# Antibody edits against a RelE/ParE family toxin

The target is a bacterial type II toxin-antitoxin system RelE/ParE family toxin: MQFIETELFTEDVKKLLDDDEYHKLQVFMAQHPDCGDVIQETGGLRKMRWGARGKGKRSGVRIIYFHRSQRYEIRLLLIYQKGIKDDLTLQEKAVLRMLNERW

The starting antibody Fv, with VH and VL each numbered sequentially: VH: QVQLVQSGAEVKKPGSSVKVSCKASGYIFTKYSIEWVRQAPGQGLEWMGIIAPIFNIADYNQRFKGRVTITADESTSTAYMELSSLRSEDTAVYYCARTGEENDAPLALWGQGTLVTVSS VL: DIVMTQTPLSLSVTPGQPASISCRSSQSLLDSDGKNYLHWYLQKPGQSPQLLIYEASNRASGVPDRFSGSGSGTDFTLKISRVEAEDVGVYYCMQNLELPSTFGQGTKLEIK

Predicted structure:
Amino acid sequence: MQFIETELFTEDVKKLLDDDEYHKLQVFMAQHPDCGDVIQETGGLRKMRWGARGKGKRSGVRIIYFHRSQRYEIRLLLIYQKGIKDDLTLQEKAVLRMLNERW
Amino acid sequence: QVQLVQSGAEVKKPGSSVKVSCKASGYIFTKYSIEWVRQAPGQGLEWMGIIAPIFNIADYNQRFKGRVTITADESTSTAYMELSSLRSEDTAVYYCARTGEENDAPLALWGQGTLVTVSS
Amino acid sequence: DIVMTQTPLSLSVTPGQPASISCRSSQSLLDSDGKNYLHWYLQKPGQSPQLLIYEASNRASGVPDRFSGSGSGTDFTLKISRVEAEDVGVYYCMQNLELPSTFGQGTKLEIK
Repeated sequence: MQFIETELFTEDVKKLLDDDEYHKLQVFMAQHPDCGDVIQETGGLRKMRWGARGKGKRSGVRIIYFHRSQRYEIRLLLIYQKGIKDDLTLQEKAVLRMLNERW
Repeated sequence: QVQLVQSGAEVKKPGSSVKVSCKASGYIFTKYSIEWVRQAPGQGLEWMGIIAPIFNIADYNQRFKGRVTITADESTSTAYMELSSLRSEDTAVYYCARTGEENDAPLALWGQGTLVTVSS
Repeated sequence: DIVMTQTPLSLSVTPGQPASISCRSSQSLLDSDGKNYLHWYLQKPGQSPQLLIYEASNRASGVPDRFSGSGSGTDFTLKISRVEAEDVGVYYCMQNLELPSTFGQGTKLEIK
């Protein structure tokens, strides 16, 4: 399984997960690439939750990603902490769809 | 209280650029997108673009693409709209607006508007 | 781009009388989620626009119940059951089903 990050994801994952936690996330996603819920109106983007209720200071993160099953690829678009964004509007989904289509 | 406060009126020469700010307060800045709408004197409303601050990604009305840049600064809770290569036709009031908290009602909260006058 | 057409473009109403404004879109605004992505705004003289109706028929918070919206697909109507002096201004319909969002030309409402 190949993981491909946006620049934004690369920058933010360093702030949110240590290397060991990120490695565990990648292993999990490689085994369960369709575990995230499909976000309607985005051309097949998925949202998953990561991190159990935290030991330590983290409350968990959300990952927005795309699984290209025919290419064995996972595109990692966005990672963010719980609470800084609720559900996506149709317009925000359109912006994300545009980003993924222009990959 | 939740509000959007825009920068003051500007007078510009053709060929220059203008950057209008929109400072958000009273809510978590990354929860809602900011949209920009303009209105030329005596004319209707024209949608310019949207930014989702959480993604730091903007999309534009294609008629402005190449001249408009929309950005957001999370640290100051401020969105910006920059319009370059100004023409007299760009004389307008420029508004920022946000989605409402209830049912994602679009353009429910508006800034006060910023008059940009382009004249020789 | 979705074209929004308002009629009439100007309306003069005696206080206390009803008013009706039509908005027609060049394609259906009804999404697969069952919502119509059509909204109504009022711009009073010298003010920023304000939301009146969202998703065709829902009144925004603080909007008097004399304002109602109806319609689905391509044909929508804003009604004011009894026009008051404070209702003067320009009314716009707007779609946000597809980017770019687009507005109707506006309907100027005046008191006779």

Every structure and outcome here comes from comparing computed models, not from measurement.

## Around target Glu92 and Glu41

Q: VH Ser33 packs against target Glu92 and hydrogen-bonds to it. What is the impact of VH Ser33 to Arg on binding?

A: Predicted binding strength drops sharply, so the starting design remains the current lead. The mutant has no reliable binding position. Despite its complementary charge, arginine is probably too long for this spot.

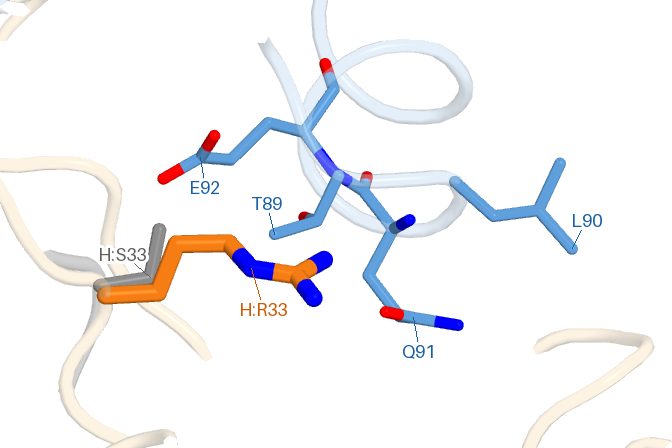
VH Ser33 to Arg, overlaid on the earlier pose, with the old side chain gray, the new one orange and target Thr89 through Glu92 blue. Only one of the repeated predictions is pictured each time, with dashes for its possible hydrogen bonds; a bond that most other predictions lack is treated as absent in the text.

Q: VL Asp31 sits near the like-charged target Glu41. Briefly, what does VL Asp31 to His do to binding?

A: It improves predicted binding, and this mutant becomes the current lead. Histidine rests against target Leu90, and removing the charge repulsion likely helps too.

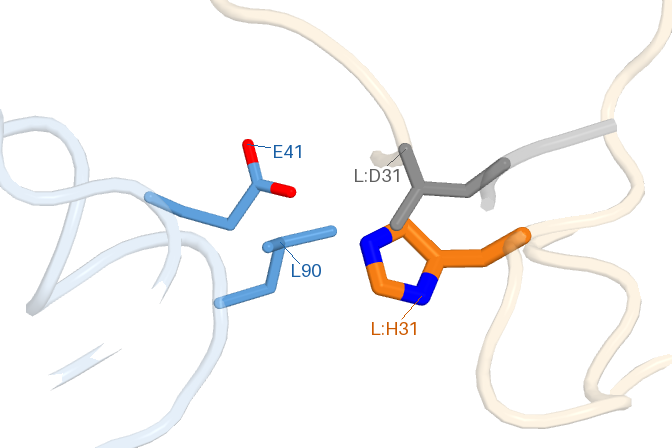
VL Asp31 to His, with target Glu41 and Leu90.

Q: Would VH Ser33 to Lys, replacing the hydrogen-bond partner of target Glu92, bind weaker than the current lead, or stronger?

A: Much weaker, the prediction says. No dependable complex emerges, again suggesting that a long side chain cannot replace serine's close fit.

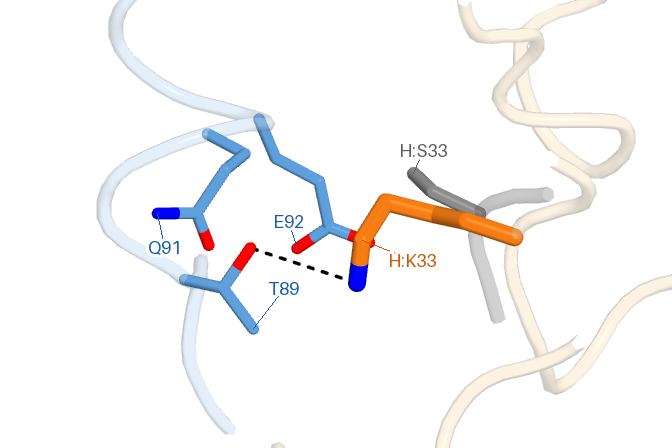
VH Ser33 to Lys, with target Thr89, Gln91 and Glu92.

## CDR-H2 and the surrounding loops

Q: VH Phe55 lies against target Leu78, Leu88, Glu92 and Leu96. What would you expect from VH Phe55 to Asn?

A: Expect far weaker binding. The antibody's placement becomes uncertain, plausibly because a small polar amide suits this leucine-rich patch poorly.

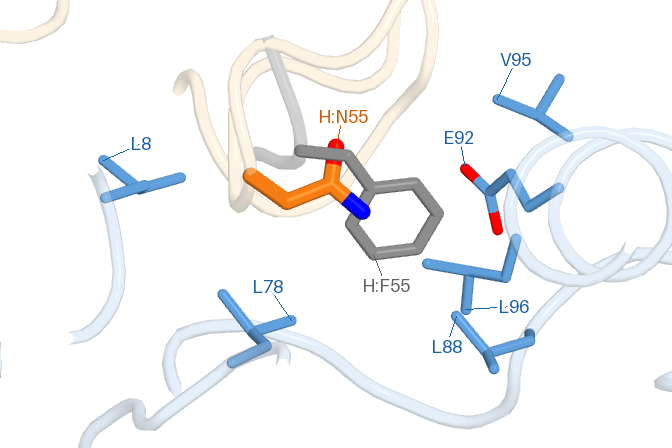
VH Phe55 to Asn, with target Leu78, Leu88, Glu92 and Leu96.

Q: VH Ala58 only grazes target Met98. How does VH Ala58 to Leu affect binding strength?

A: It decreases in the model. Leucine merely brushes target Val95, while its neighbors shift. VH Phe55 trades target Glu92 and Leu96 for Tyr80 and Lys85, and VH Ile57 trades target Leu99 for Leu96. The extra bulk may displace the loop.

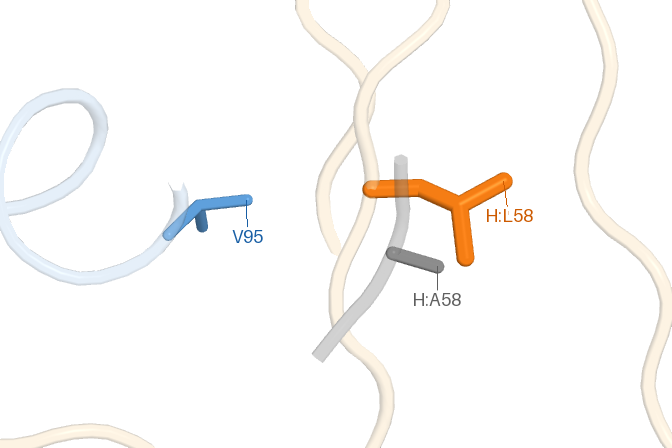
VH Ala58 to Leu, with target Val95.

Q: VH Lys31 makes a backbone hydrogen bond to target Lys85 and a salt bridge with Asp86. VH Phe55 covers the leucine patch, and VL Asn96 meets target Gln91 through packing and a backbone hydrogen bond. What do VH Lys31 to Tyr, VH Phe55 to Leu and VL Asn96 to Gln do together?

A: They severely impair predicted binding, leaving no trustworthy contacts to inspect. Losing the salt bridge or the aromatic ring could matter, but no single edit can be blamed.

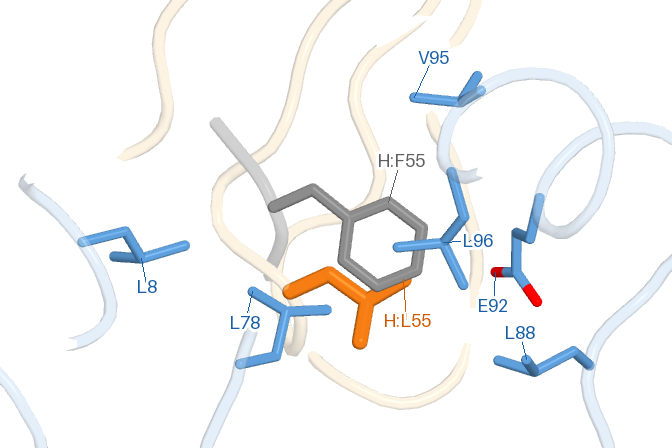
VH Phe55 to Leu, with target Leu78, Leu88 and Leu96.

## The VL loops near target Leu90

Q: VL Ser101, in CDR-L3, has no lasting contact with the target. Would VL Ser101 to Ala bind weaker or stronger?

A: Probably neither, as the predictions are roughly equal. Alanine also stays clear of the target, and the current lead keeps serine.

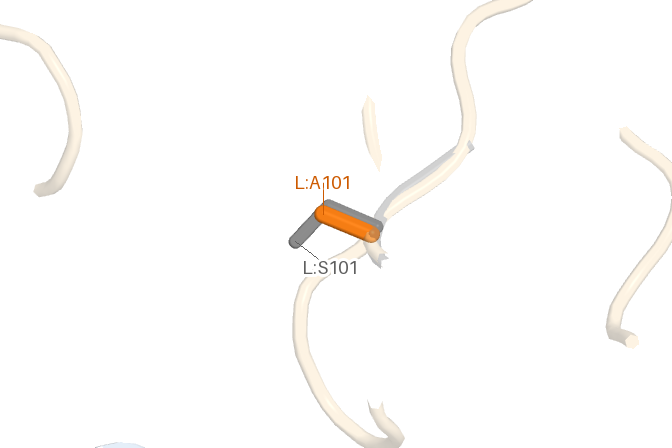
VL Ser101 to Ala, with no target residue close enough to draw.

Q: VH Tyr32 and VH Ala58 lightly touch target Glu92 and Met98, respectively, while VL Tyr37 presses on target Leu90. What would you expect from combining VH Tyr32 to Asn, VH Ala58 to Ile and VL Tyr37 to Glu?

A: Binding is expected to weaken greatly, and the model settles on no clear arrangement. A charge beside the nonpolar target Leu90 may be costly, though the three effects cannot be separated.

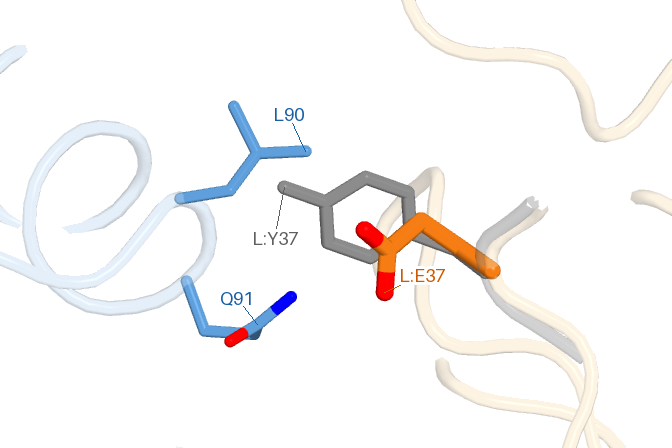
VL Tyr37 to Glu, overlaid on the earlier pose, with target Leu90 and Gln91.

## Along the target helix from Leu90 to Leu99

Q: VH Ala52, in CDR-H2, makes no consistent target contact. What is the impact of VH Ala52 to Leu?

A: Computed binding strength increases, making this the current lead. Leucine reaches target Glu92 and Val95, apparently filling a gap. VL His31 gains a hydrogen bond to target Glu41, and VH Thr30 packs against target Ile84. VH Phe55 exchanges target Leu88 and Glu92 for Tyr80, while VH Ile57 loses target Leu99.

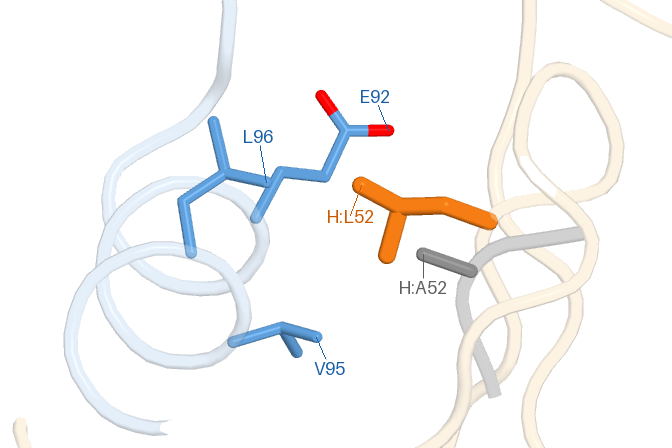
VH Ala52 to Leu, with target Glu92, Val95 and Leu96.

Q: VH Ala58 now skims target Val95 and Met98. In brief, what about VH Ala58 to Ile?

A: It impairs modelled binding. Isoleucine hardly reaches target Val95, although VH Ile57 gains target Leu96 and Leu99. These contacts do not explain the decline.

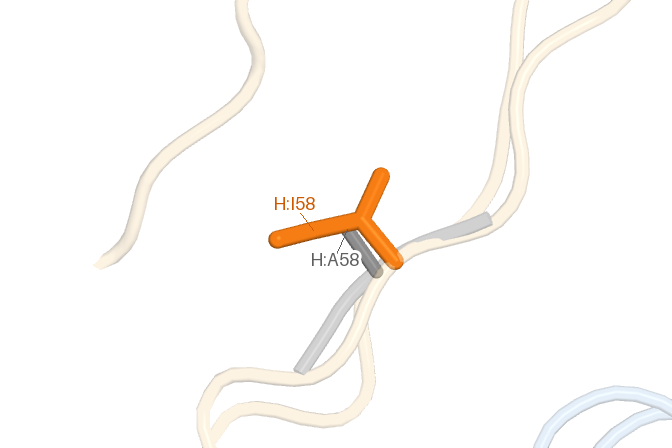
VH Ala58 to Ile, with no target residue close enough to draw.

Q: VH Ser33 now holds target Glu92 through packing and both backbone and side-chain hydrogen bonds. Would VH Ser33 to Lys bind weaker or stronger in this setting?

A: Far weaker, by prediction. Lysine hydrogen-bonds to target Thr89 instead, and VH Thr30 and VH Lys31 lose their hold on target Ile84, suggesting that CDR-H1 is pushed aside. A new salt bridge between VH Asp59 and target Arg102 does not compensate.

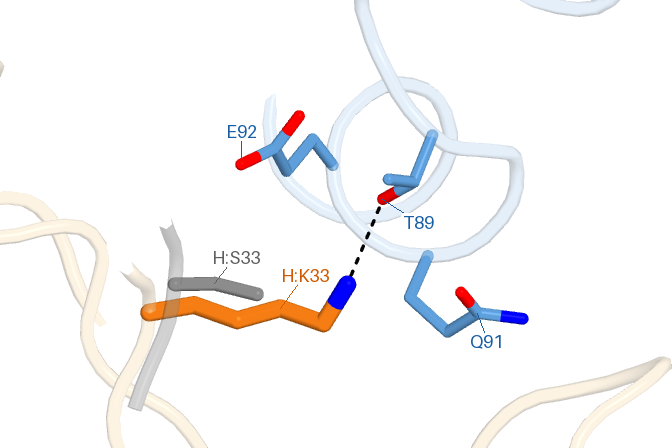
VH Ser33 to Lys, with target Thr89, Gln91 and Glu92.

Q: VL Leu97 makes glancing contact with target Leu90. What would VL Leu97 to Asn do, if anything?

A: Probably nothing to predicted binding, so the edit is not kept. Asparagine's contact is just as marginal, which may be why polarity matters little.

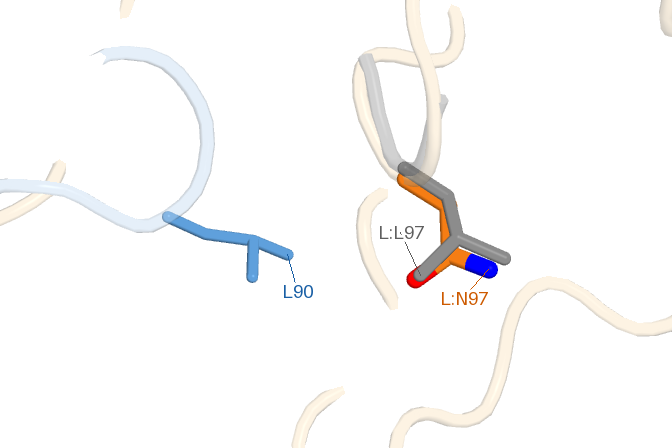
VL Leu97 to Asn, with target Leu90.

Q: VH Ile50 just reaches target Gln91 and Val95. How does VH Ile50 to Val affect binding strength?

A: It is predicted to decrease. Valine keeps only a faint touch on target Val95, and VH Asp59 loses target Met98. Isoleucine's extra carbon may support the nearby packing.

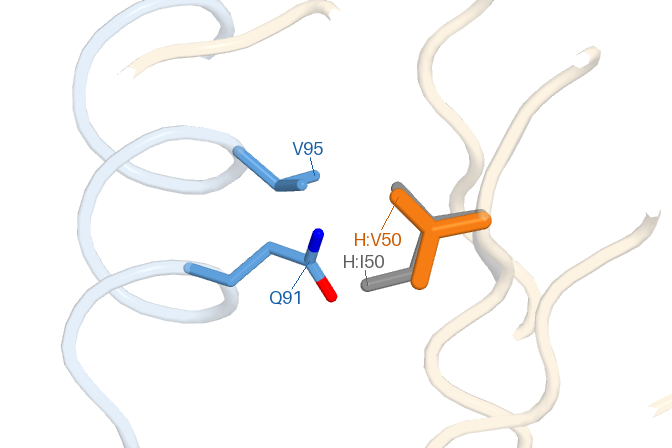
VH Ile50 to Val, with target Gln91 and Val95.

## The leucine patch and the loop around target Asp86

Q: VH Phe55 now rests on target Leu78 and Tyr80. Briefly, what does VH Phe55 to Val do?

A: It impairs computed binding. Valine contacts target Leu8, Leu78 and Leu96, and neighboring VH residues gain packing too. Even so, this short side chain may fill the patch less completely.

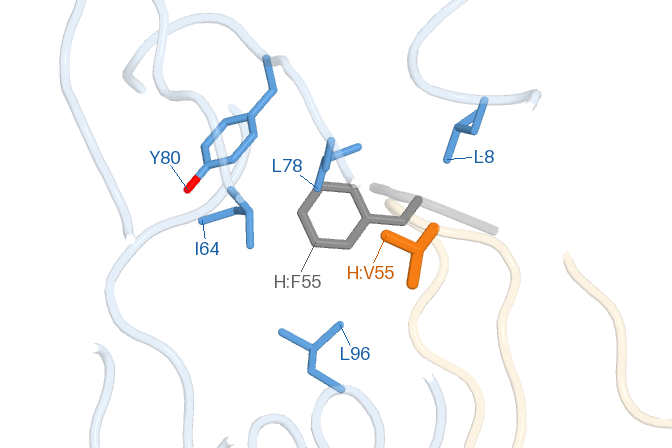
VH Phe55 to Val, with target Leu8, Leu78, Tyr80 and Leu96.

Q: VH Ile28 grazes target Ile84, VH Tyr32 brushes target Glu92, and VH Phe55 sits on target Leu78 and Tyr80. Would a mutant with VH Ile28 to Tyr, VH Tyr32 to Lys and VH Phe55 to Met bind weaker or stronger?

A: Stronger in the model, and all three edits enter the current lead. VH Lys32 forms a salt bridge with target Asp86, and VH Lys31 adds a backbone hydrogen bond to the same residue. VH Met55 nestles against target Leu8, Leu78 and Leu96, while VH Tyr28 only skims target Gly83. Charge pairing and flexible nonpolar packing may both contribute, but neither is isolated.

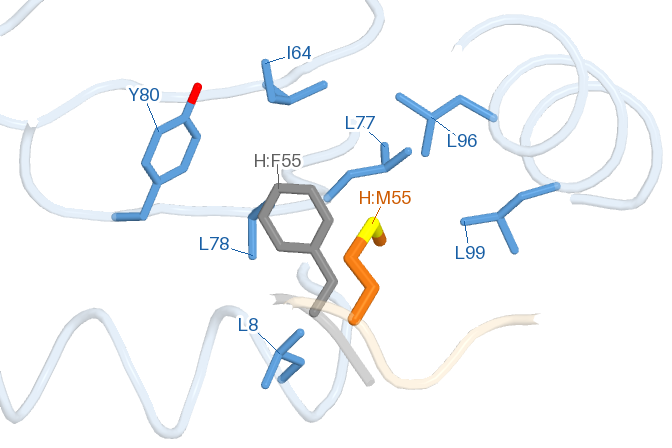
VH Phe55 to Met, with target Leu8, Leu78, Tyr80 and Leu96.

Q: VH Met55 touches those three target leucines. What would you expect from VH Met55 to Ile?

A: Little change in predicted binding, so methionine stays. Isoleucine retains target Leu8 and Leu96, which apparently suffices even though VH Ile57 loses target Val95.

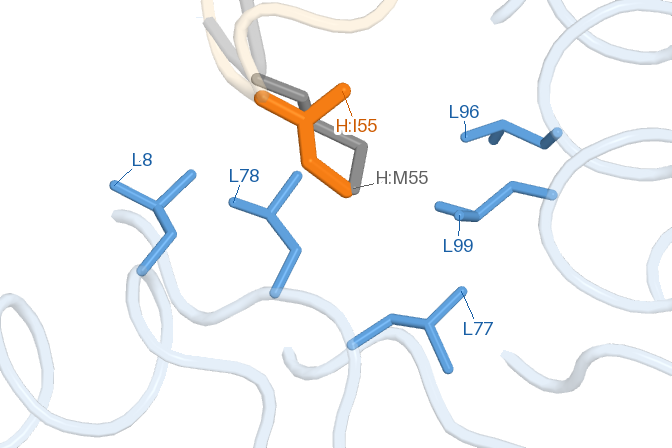
VH Met55 to Ile, with target Leu8, Leu78 and Leu96.

## CDR-L3 and target Gln91

Q: VL Asn96 packs against target Gln91 and makes a backbone hydrogen bond to it. What is the impact of VL Asn96 to Tyr?

A: Predicted binding strength is essentially unaffected, and the current lead stands. Tyrosine keeps both interactions, perhaps because a backbone bond depends little on the side chain. Elsewhere, VH Asp104 comes near the like-charged target Asp86.

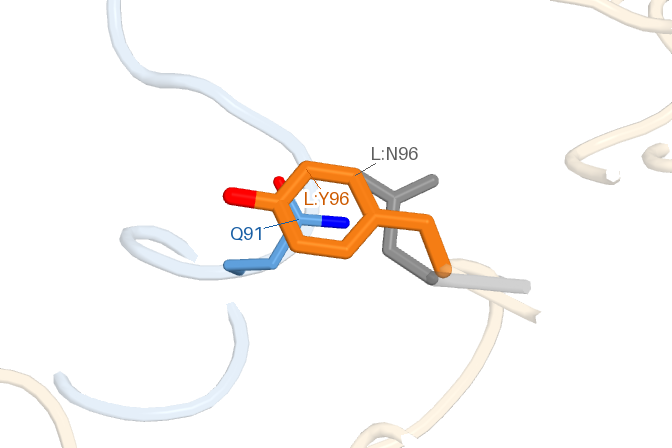
VL Asn96 to Tyr, with target Gln91.

## The whole interface

The best design carries VL Asp31 to His and, in VH, Ile28 to Tyr, Tyr32 to Lys, Ala52 to Leu and Phe55 to Met. It is predicted to bind far better than the start.

Its sequence: VH: QVQLVQSGAEVKKPGSSVKVSCKASGYYFTKKSIEWVRQAPGQGLEWMGIILPIMNIADYNQRFKGRVTITADESTSTAYMELSSLRSEDTAVYYCARTGEENDAPLALWGQGTLVTVSS VL: DIVMTQTPLSLSVTPGQPASISCRSSQSLLHSDGKNYLHWYLQKPGQSPQLLIYEASNRASGVPDRFSGSGSGTDFTLKISRVEAEDVGVYYCMQNLELPSTFGQGTKLEIK

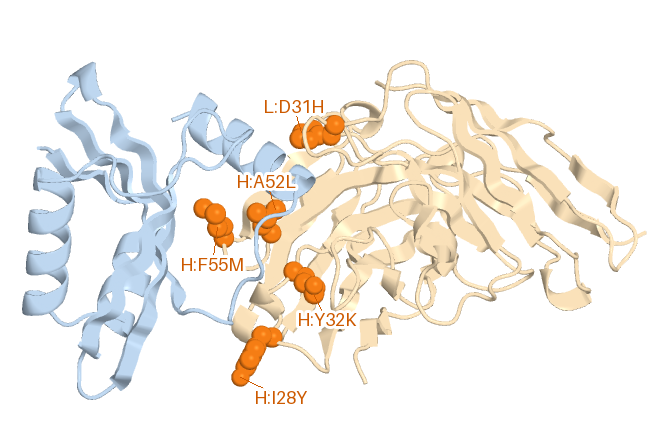
The final complex, with the target pale blue, the binder pale orange and side chains that differ from the start as orange spheres.

The predictions favor a nonpolar CDR-H2, with VH Leu52, Ile54, Met55 and Ile57 covering target Leu8, Leu78, Tyr80, Val95, Leu96 and Leu99. VH position 55 does best with a sizeable hydrophobic residue: isoleucine matches methionine, whereas valine and especially asparagine fall short of phenylalanine.

In CDR-H1, they favor a small VH Ser33 bonded to target Glu92, along with hydrogen bonds to the target loop from Ile84 to Asp86. A positive VH Lys32 beside target Asp86 plausibly helps. In VL, His31 and Tyr37 cover target Leu90, while position 96 holds target Gln91 with either asparagine or tyrosine.

The models argue against long positive side chains at VH position 33, an acid facing target Glu41, extra bulk at VH Ala58 and trimming VH Ile50.